Designing an antibody Fv against a helix-turn-helix protein

A site built from helices and loops, where acidic, basic and amide side chains mingle with hydrophobic ones, poses a chemical problem: a binder must cover nonpolar surface without leaving buried polar groups unpaired. Here the site lay on a DNA-binding helix-turn-helix protein from Anaerofustis stercorihominis.

Target sequence: MDINLKNIGNRLKEIRKRERYTQENVAEFADISTSHYSHIENGTTKPSLNTLIRIVNVLNVSMDEVLDIELNKKSLYITLEEIDKIFRNCNMKQRNLLINNMIYLQNNKFPECIIEEIQNSRKPKWHNR

Starting Fv: VH: QVQLVQSGAEVKKPGSSVKVSCEASGVLFKKLSFSWVRQAPGQGLEWMGGIILRYGTTNYAQKFQGRVTITADGLTSTVYMELSRLRSEDTAVYFCARAPPQRNPAGSRFTIWGQGTMVTVSA VL: DIQMTQSPSSLSASVGDRVTITCRASQSISIYLNWYQQKPGKAPSLLIFSASSLRSGVPSRFSGSGSGTDFTLTISSLQPEDFATYYCQQTNSYPFTFGQGTKVEIK

The predicted pose of the binder on its target:
């Protein structure tokens, strides 16, 4: 009774829609039935740990983002590890762009002018010499 | 419901190039990852390379580096593999395979495969 | 590159037999090992991913185990449709190398 399955299901639904997946897409990618995924998303079925891990990997998010309100404490070290993995494949120009955007977003509520710079740099090349 | 349909068999001369297509049905093409795997007659499977469409990144096995190019066309939902400077040893069936979206390539699995394309290299 | 070595290269078995195929990696691949089945003239079919996770729709007689460098595919009671060639594949790091294959034949 300590876990609110409806909160978890709603978070999964929000993230799924942000990624523009259908329930069928997520179910296929996570190797579970669409019915099973639908019940998890609606909060009527408790997913196993393995099933939940597969779903969050498909959605490309951390477990902290899904569990959100259900966690007393979120791990900063997991977030830093993810940032480090991204930066390992970046040249100096790519890294500086990412850092500047992180700082700007930290300091501001996403104003439209900051989005303009990101949109104008549409597909940064990973790994250039 | 998702299928991978590859182009037909090809016969090529040594020194030429081949470009095999792999058309993916369905939506979400740009979020997917694809690999090319070949199999010489009577032999095992050999991973050649892959493309992660979400990030536009490619990776190739060292054996094929400089000879293989994997590209994609989002308008036609088609992935291509081009192999240049063909040799008789390149005679094989070439498969495309698709993996579910994943943040990290570690733990990729190939759940959907094309039917294979026979490429024969002979003088 | 991580080399994947399967044992045996081939085996003969009867319907109902327990079959065990091993796969060894040249360095640790954690749990990132897949098993595929291939029948002549067909594309490979995924059986098991992440060492021990059974793909949806694959019969429960198939099981996988292992981590690190040593992995095992087990078929608890061989059926007529299981006569095929089996491949392991690591996906810990590029290039995603395959084992050389194990052909399972009728005795």
């Amino acid at each position: 009774m300590d876990i609110n399955l409806k909160n978890i299901g709603n978070r999964l639904k929000e993230i799924r829609k942000r990624e523009r997946y259908t329930q069928e897409n997520v179910a296929e990618f996570a190797d579970i039935s669409t019915s099973h995924y639908s019940h998890i998303e609606n909060g009527t079925t408790k997913p196993s740990l393995n099933t939940l891990i597969r779903i969050v990997n498909v959605l490309n998010v951390s477990m902290d983002e899904v569990l959100d309100i259900e966690l007393n404490k979120k791990s900063l070290y997991i977030t830093l590890e993810e940032i480090d993995k991204i930066f390992r494949n970046c040249n100096m120009k790519q890294r500086n762009l990412l850092i500047n955007n992180m700082i700007y977003l930290q300091n501001n509520k996403f104003p439209e002018c900051i989005i303009e710079e990101i949109q104008n740099s549409r597909k940064p090349k990973w790994h250039n010499r | 419901q998702v299928q991978l349909v590859q182009s037909g068999a090809e016969v090529k001369k040594p020194g030429s190039s081949v470009k095999v297509s792999c058309e993916a049905s369905g939506v979400l093409f740009k979020k997917l990852s694809f690999s090319w795997v070949r199999q010489a007659p009577g032999q095992g499977l050999e991973w050649m390379g892959g493309i992660i469409l979400r990030y536009g990144t490619t990776n190739y096995a060292q054996k094929f580096q400089g000879r293989v190019t994997i590209t994609a066309d989002g308008l036609t939902s088609t992935v291509y593999m081009e192999l240049s400077r063909l040799r008789s040893e390149d005679t094989a069936v070439y498969f495309c395979a698709r993996a579910p979206p994943q943040r990290n390539p570690a733990g990729s699995r190939f759940t959907i495969w094309g039917q294979g394309t026979m490429v024969t290299v002979s003088a | 590159d991580i080399q994947m070595t399967q044992s045996p290269s081939s085996l003969s078995a009867s319907v109902g037999d327990r079959v065990t195929i091993t796969c060894r990696a040249s360095q640790s691949i954690s749990i990132y090992l897949n098993w595929y089945q291939q029948k002549p003239g067909k594309a490979p079919s995924l059986l098991i991913f992440s060492a021990s996770s059974l793909r949806s729709g694959v019969p429960s007689r198939f099981s996988g185990s292992g981590s690190g460098t040593d992995f095992t595919l087990t078929i608890s009671s061989l059926q007529p449709e299981d006569f095929a060639t089996y491949y392991c594949q690591q996906t810990n790091s590029y290039p995603f190398t395959f084992g050389q294959g194990t052909k399972v034949e009728i005795k």

All structures and changes in binding were computed from predicted interfaces, not measured. Numbering is sequential along each chain, and antibody residues are labelled VH or VL. Each mutant was compared with the baseline, the best design up to that point.

1. VH Pro101Arg, in CDR-H3, was predicted to be harmful. Neither the starting Fv nor the mutant could be placed reliably on the target, so contacts could not explain the result. Proline stayed.

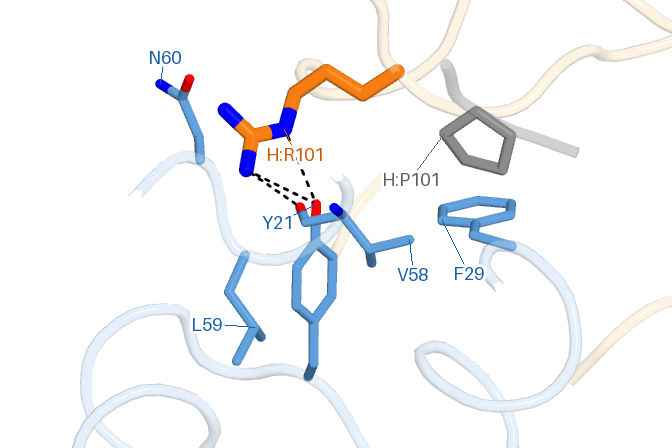
VH Pro101Arg, with the old side chain in gray, the new one in orange, and target Tyr21, Phe29, Val58, Leu59 and Asn60 in blue. Throughout, dashed lines are the polar contacts of just the one model drawn; only those that persist from model to model count as bonds in the text.

2. With VH Leu28Val + VH Ser108Gly, computed binding went down. The pair shortened a hydrophobic side chain in CDR-H1 and removed a small polar one from CDR-H3. The binding mode remained uncertain, neither mutation could be blamed individually, and both were dropped.

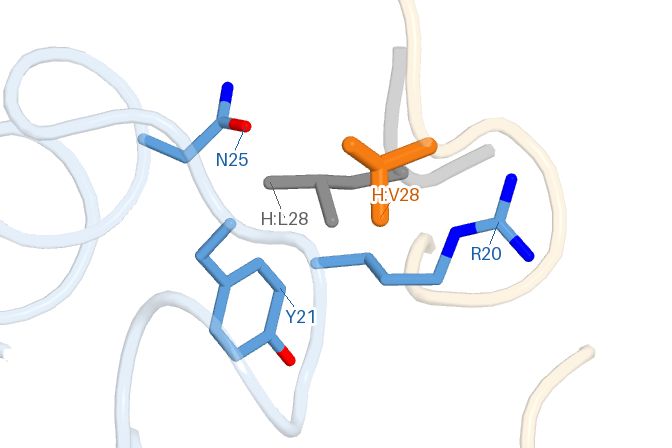
VH Leu28Val near target Arg20, Tyr21 and Asn25, with the old binder laid onto the new pose.

3. VL Phe49Val was disfavored by the calculation. A framework aromatic ring gave way to a small branched side chain, but without a trustworthy model of either complex, no lost contact could be identified. The starting Fv remained the baseline.

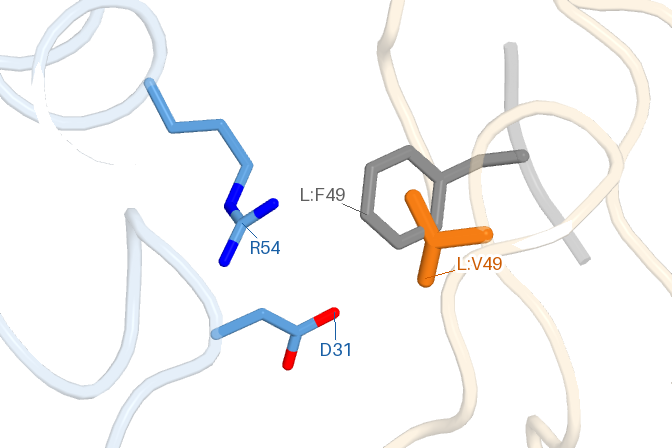
VL Phe49Val with target Asp31 and Arg54.

4. VH Ser108Ala was predicted to be harmless, leaving computed binding about the same. The CDR-H3 alanine made no consistent contact with the target, and the serine hydroxyl apparently mattered little. The mutation was not kept.

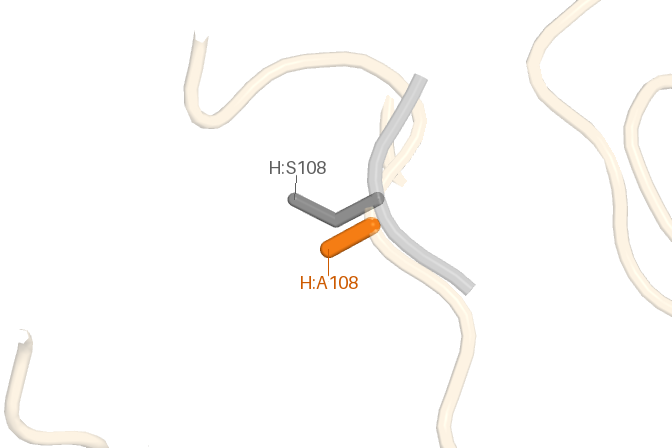
VH Ser108Ala, with no target residue close enough to be drawn.

5. VH Ala106Arg + VL Ser53Asp was predicted to be helpful and became the baseline. Where the earlier pose had been uncertain, VL Asp53 in CDR-L2 now formed a hydrogen bond with target Asn50, while VH Arg106 in CDR-H3 found no lasting partner. A carboxylate is a good acceptor for an amide, making the aspartate a plausible contributor, but the two mutations were not tested separately.

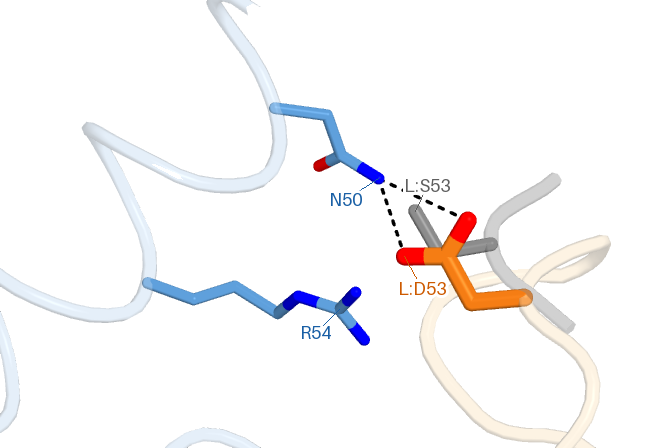
VL Ser53Asp with target Asn50 and Arg54.

6. VL Arg55Asn sent computed binding sharply down and was rejected. The CDR-L2 arginine had only grazed target Asp31, yet the mutant could no longer be positioned with confidence. Positive charge near that acid may have mattered, though so light a contact did not explain so large a loss.

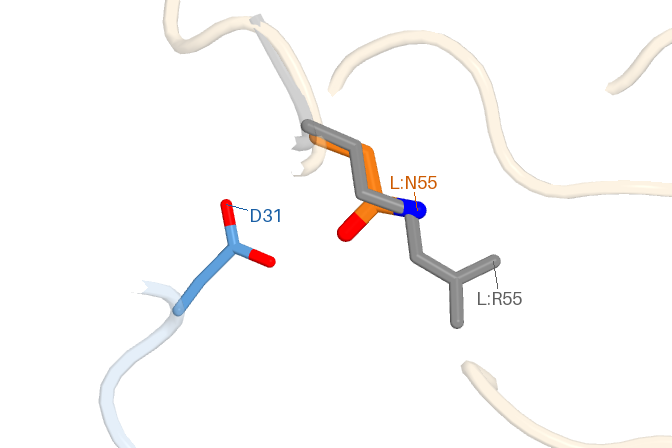
VL Arg55Asn near target Asp31, with the mutant laid onto the earlier design's pose.

7. The calculation strongly favored VH Gly107Phe, which joined the baseline. Glycine had offered no stable contact from this CDR-H3 position, whereas the phenyl ring rested against Ile53 and Asn57, one turn apart on a target helix. Nearby, VH Arg103 gained packing against target Val61 and Ser62, and VH Asn104 gained a backbone hydrogen bond to target Asn57. The ring probably covered exposed nonpolar surface and helped seat the rest of the loop.

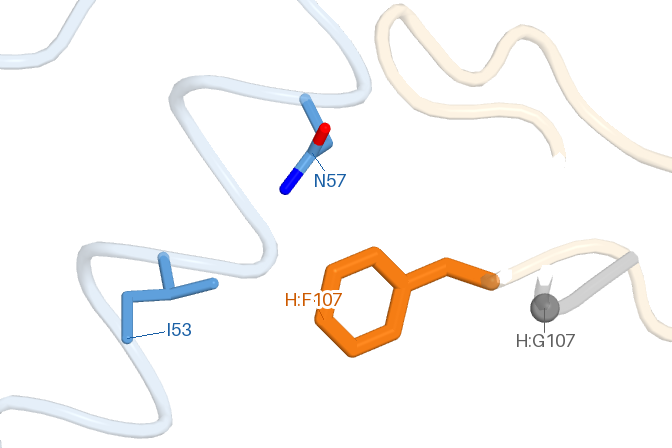
VH Gly107Phe with target Ile53 and Asn57.

8. VH Leu32Lys was predicted to be very harmful, so leucine stayed. Both side chains lay against target Phe29 from CDR-H1, but interactions vanished elsewhere: the hydrogen bonds from VH Arg54 to target Tyr21 and from VL Asp53 to target Asn50, and the salt bridge between VH Arg98 and target Glu28. Lysine's methylenes can cover a ring, but accommodating its charged tip may have shifted the wider interface.

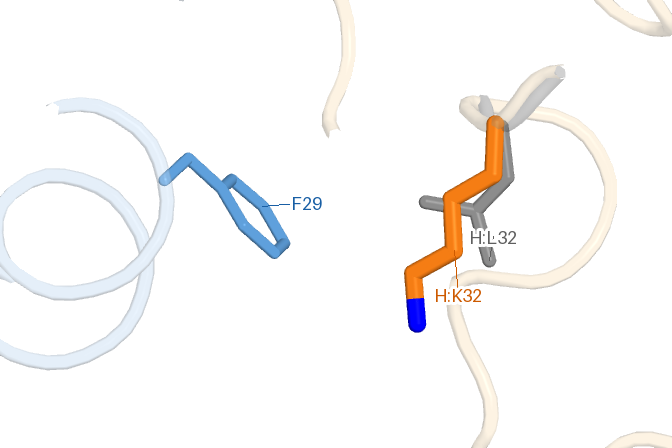
VH Leu32Lys beside target Phe29, with the old binder laid onto the new pose.

9. With VL Phe96Trp, computed binding went up, and the mutation was carried forward. Neither aromatic residue engaged the target consistently from this CDR-L3 position, and the hydrogen bond between VH Arg54 and target Tyr21 was lost. The contacts therefore did not explain the gain. An indirect effect on packing between VH and VL was one possibility.

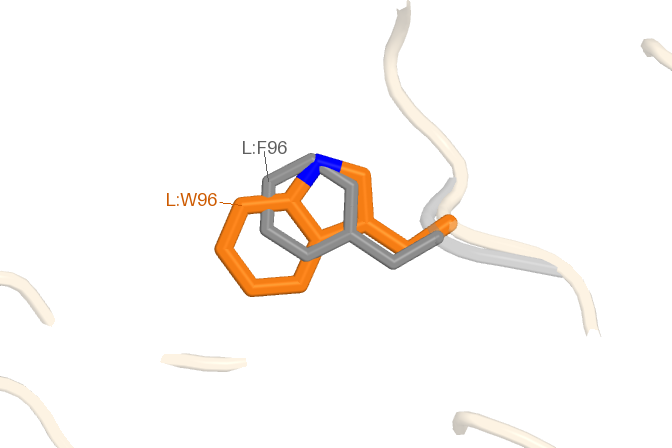
VL Phe96Trp, with the old binder laid onto the new pose and no target residue near enough to draw.

10. VH Arg103Ile was strongly disfavored by the calculation and discarded. Isoleucine preserved the main-chain hydrogen bond with target Asn57 and the packing against target Asn57 and Asn60, but no longer reached target Val61 and Ser62. Arginine's long, flexible side chain seemed better suited to lying along this loop. The hydrogen bond from VH Arg54 to target Tyr21 returned without rescuing the mutant.

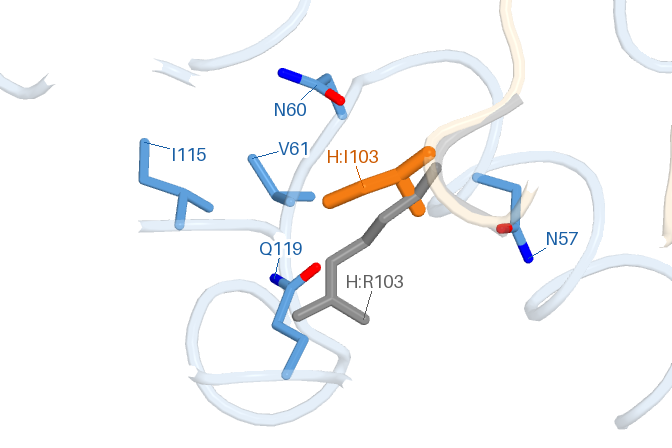
VH Arg103Ile with target Asn57, Asn60, Val61, Ile115 and Gln119, the old binder laid onto the new pose.

11. Computed binding fell steeply with VL Phe49Asn, and the baseline stood. The phenylalanine had pressed against target Asp31 and Arg54, whereas asparagine held no regular contact, and VL Asp53 lost its hydrogen bond to target Asn50. Together with the earlier valine mutant, this suggested a need for a broad side chain here. Charged neighbors do not always call for a polar residue, since a ring can stack against arginine.

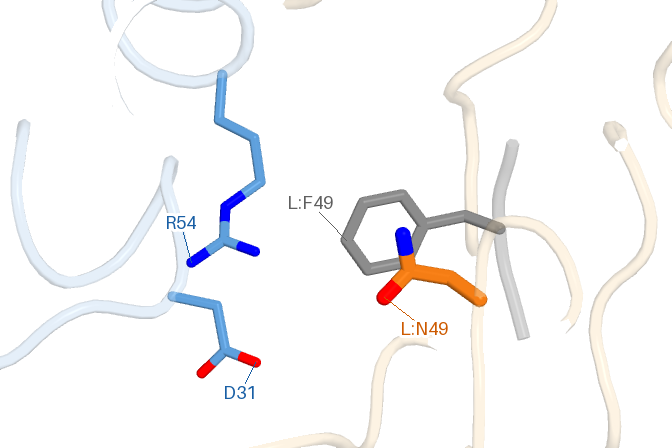
VL Phe49Asn with target Asp31 and Arg54.

12. VH Pro101Tyr was predicted to be highly harmful and was not retained. Proline had nestled against target Phe29, while the tyrosine mutant yielded no dependable pose. Proline both restricts the backbone and presents a compact nonpolar ring, and losing either property could account for the results with arginine and tyrosine.

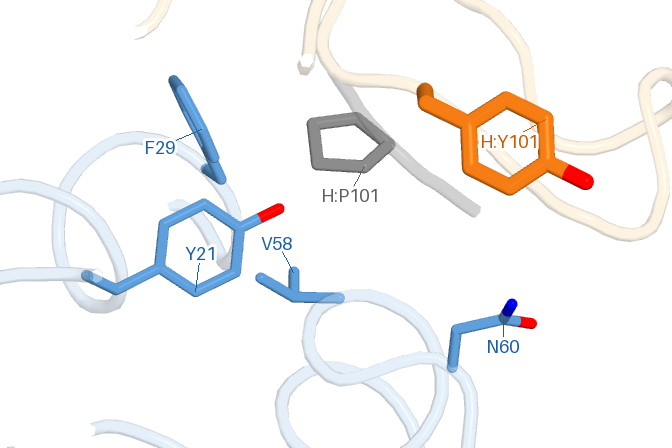
VH Pro101Tyr with target Tyr21, Phe29, Val58 and Asn60.

13. VH Phe107Ser lowered computed binding, so phenylalanine remained. The ring had covered target Ile53 and Asn57, but serine merely brushed the latter. Like glycine, it presumably offered too little nonpolar surface to span this turn of helix.

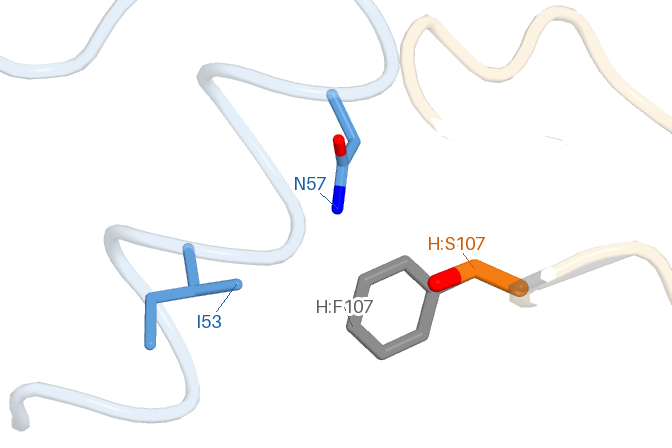
VH Phe107Ser with target Ile53 and Asn57.

14. VH Pro101Ile + VL Leu54Arg was heavily disfavored by the calculation, and neither mutation was kept. Isoleucine exchanged proline's packing against target Phe29 for glancing contacts with target Asn57 and Val58. VL position 54 only skimmed target Asp31 with either residue. Elsewhere, VH Arg103 gained a hydrogen bond to the backbone of target Val61, but VH Arg54 lost its packing against target Asn60, and VL Asp53 its bond to target Asn50. The result fitted a preference for proline, although the VL mutation could have shared the blame.

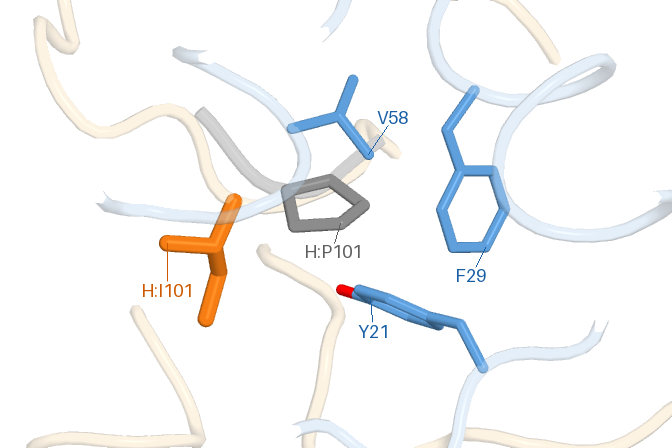
VH Pro101Ile with target Tyr21, Phe29 and Val58.

15. VL Asp53Lys brought a large drop in computed binding and was set aside. Aspartate had hydrogen-bonded to target Asn50 and lain against target Arg54, forming a salt bridge. Lysine made only marginal contact with either, probably because it placed a positive charge beside the arginine. The disruption reached CDR-H3, where VH Asn104 lost its backbone hydrogen bond to target Asn57 and VH Phe107 its packing against target Ile53 and Asn57.

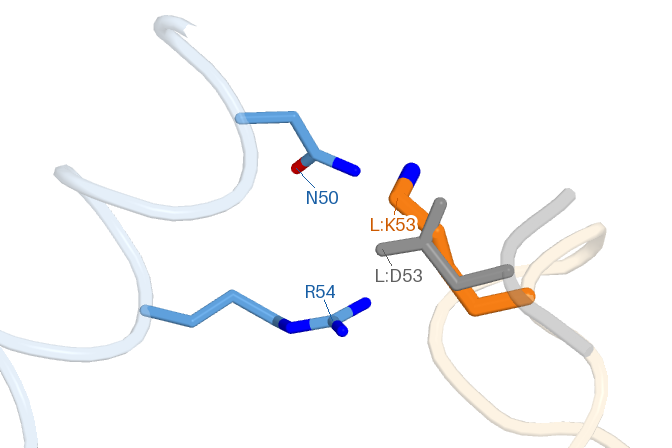
VL Asp53Lys with target Asn50 and Arg54.

16. VH Thr57Ile + VH Phe107Leu was predicted to be harmful, leaving the baseline unchanged. VH position 57, in CDR-H2, had no persistent target contact before or after. VH Leu107 still met target Asn57 but lost target Ile53, suggesting that hydrophobicity without the ring's reach was insufficient. A cost from the accompanying mutation could not be excluded.

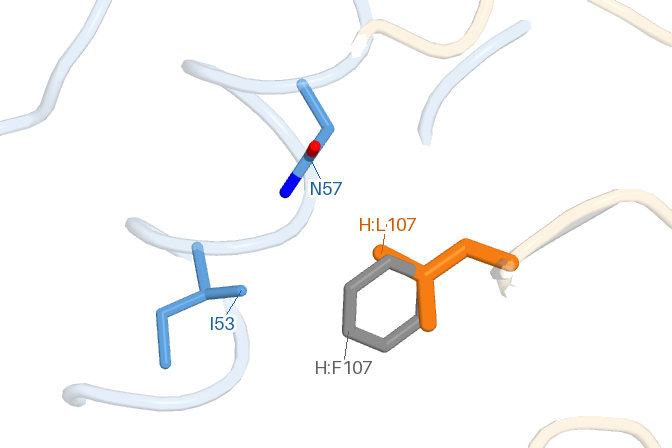
VH Phe107Leu with target Ile53 and Asn57.

The best design overall was mutant 9, carrying VH Ala106Arg + VH Gly107Phe + VL Ser53Asp + VL Phe96Trp. Its predicted binding was far better than that of the starting Fv, and its interface was modelled with confidence.

Final Fv: VH: QVQLVQSGAEVKKPGSSVKVSCEASGVLFKKLSFSWVRQAPGQGLEWMGGIILRYGTTNYAQKFQGRVTITADGLTSTVYMELSRLRSEDTAVYFCARAPPQRNPRFSRFTIWGQGTMVTVSA VL: DIQMTQSPSSLSASVGDRVTITCRASQSISIYLNWYQQKPGKAPSLLIFSASDLRSGVPSRFSGSGSGTDFTLTISSLQPEDFATYYCQQTNSYPWTFGQGTKVEIK

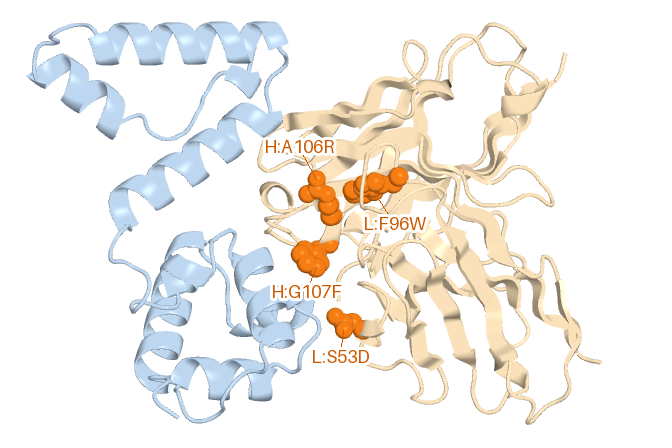
The whole final complex, with the target in pale blue, the binder in pale orange, and side chains that differ from the start as orange spheres.

The predictions favored a binder that covered two hydrophobic patches. Target Phe29 was met by the nonpolar side chains of VH Leu28, Leu32, Pro100 and Pro101, while target Ile53 and neighboring Asn57 were best served by an aromatic ring at VH 107. The calculation also preferred a long arginine at VH 103, reaching target Val61 and Ser62, and an aromatic at VL 49 together with an acid at VL 53 around target Arg54. It favored arginine at VL 55 and tryptophan at VL 96 for less evident reasons.

Polar contacts completed the modelled interface, although these positions were never varied. VH Lys31 and Arg54 paired with target Glu19, and VH Arg98 with target Glu28. Hydrogen bonds linked VH Tyr55 to target Asn60, VH Asn104 to target Asn57, VH Arg109 to the backbone of target Phe29, and VL Ser56 to target Asp31.

The predictions argued against positive charge at VH 32 or VL 53, against replacing VH Pro101, and against smaller side chains at VH 103, VH 107 or VL 49.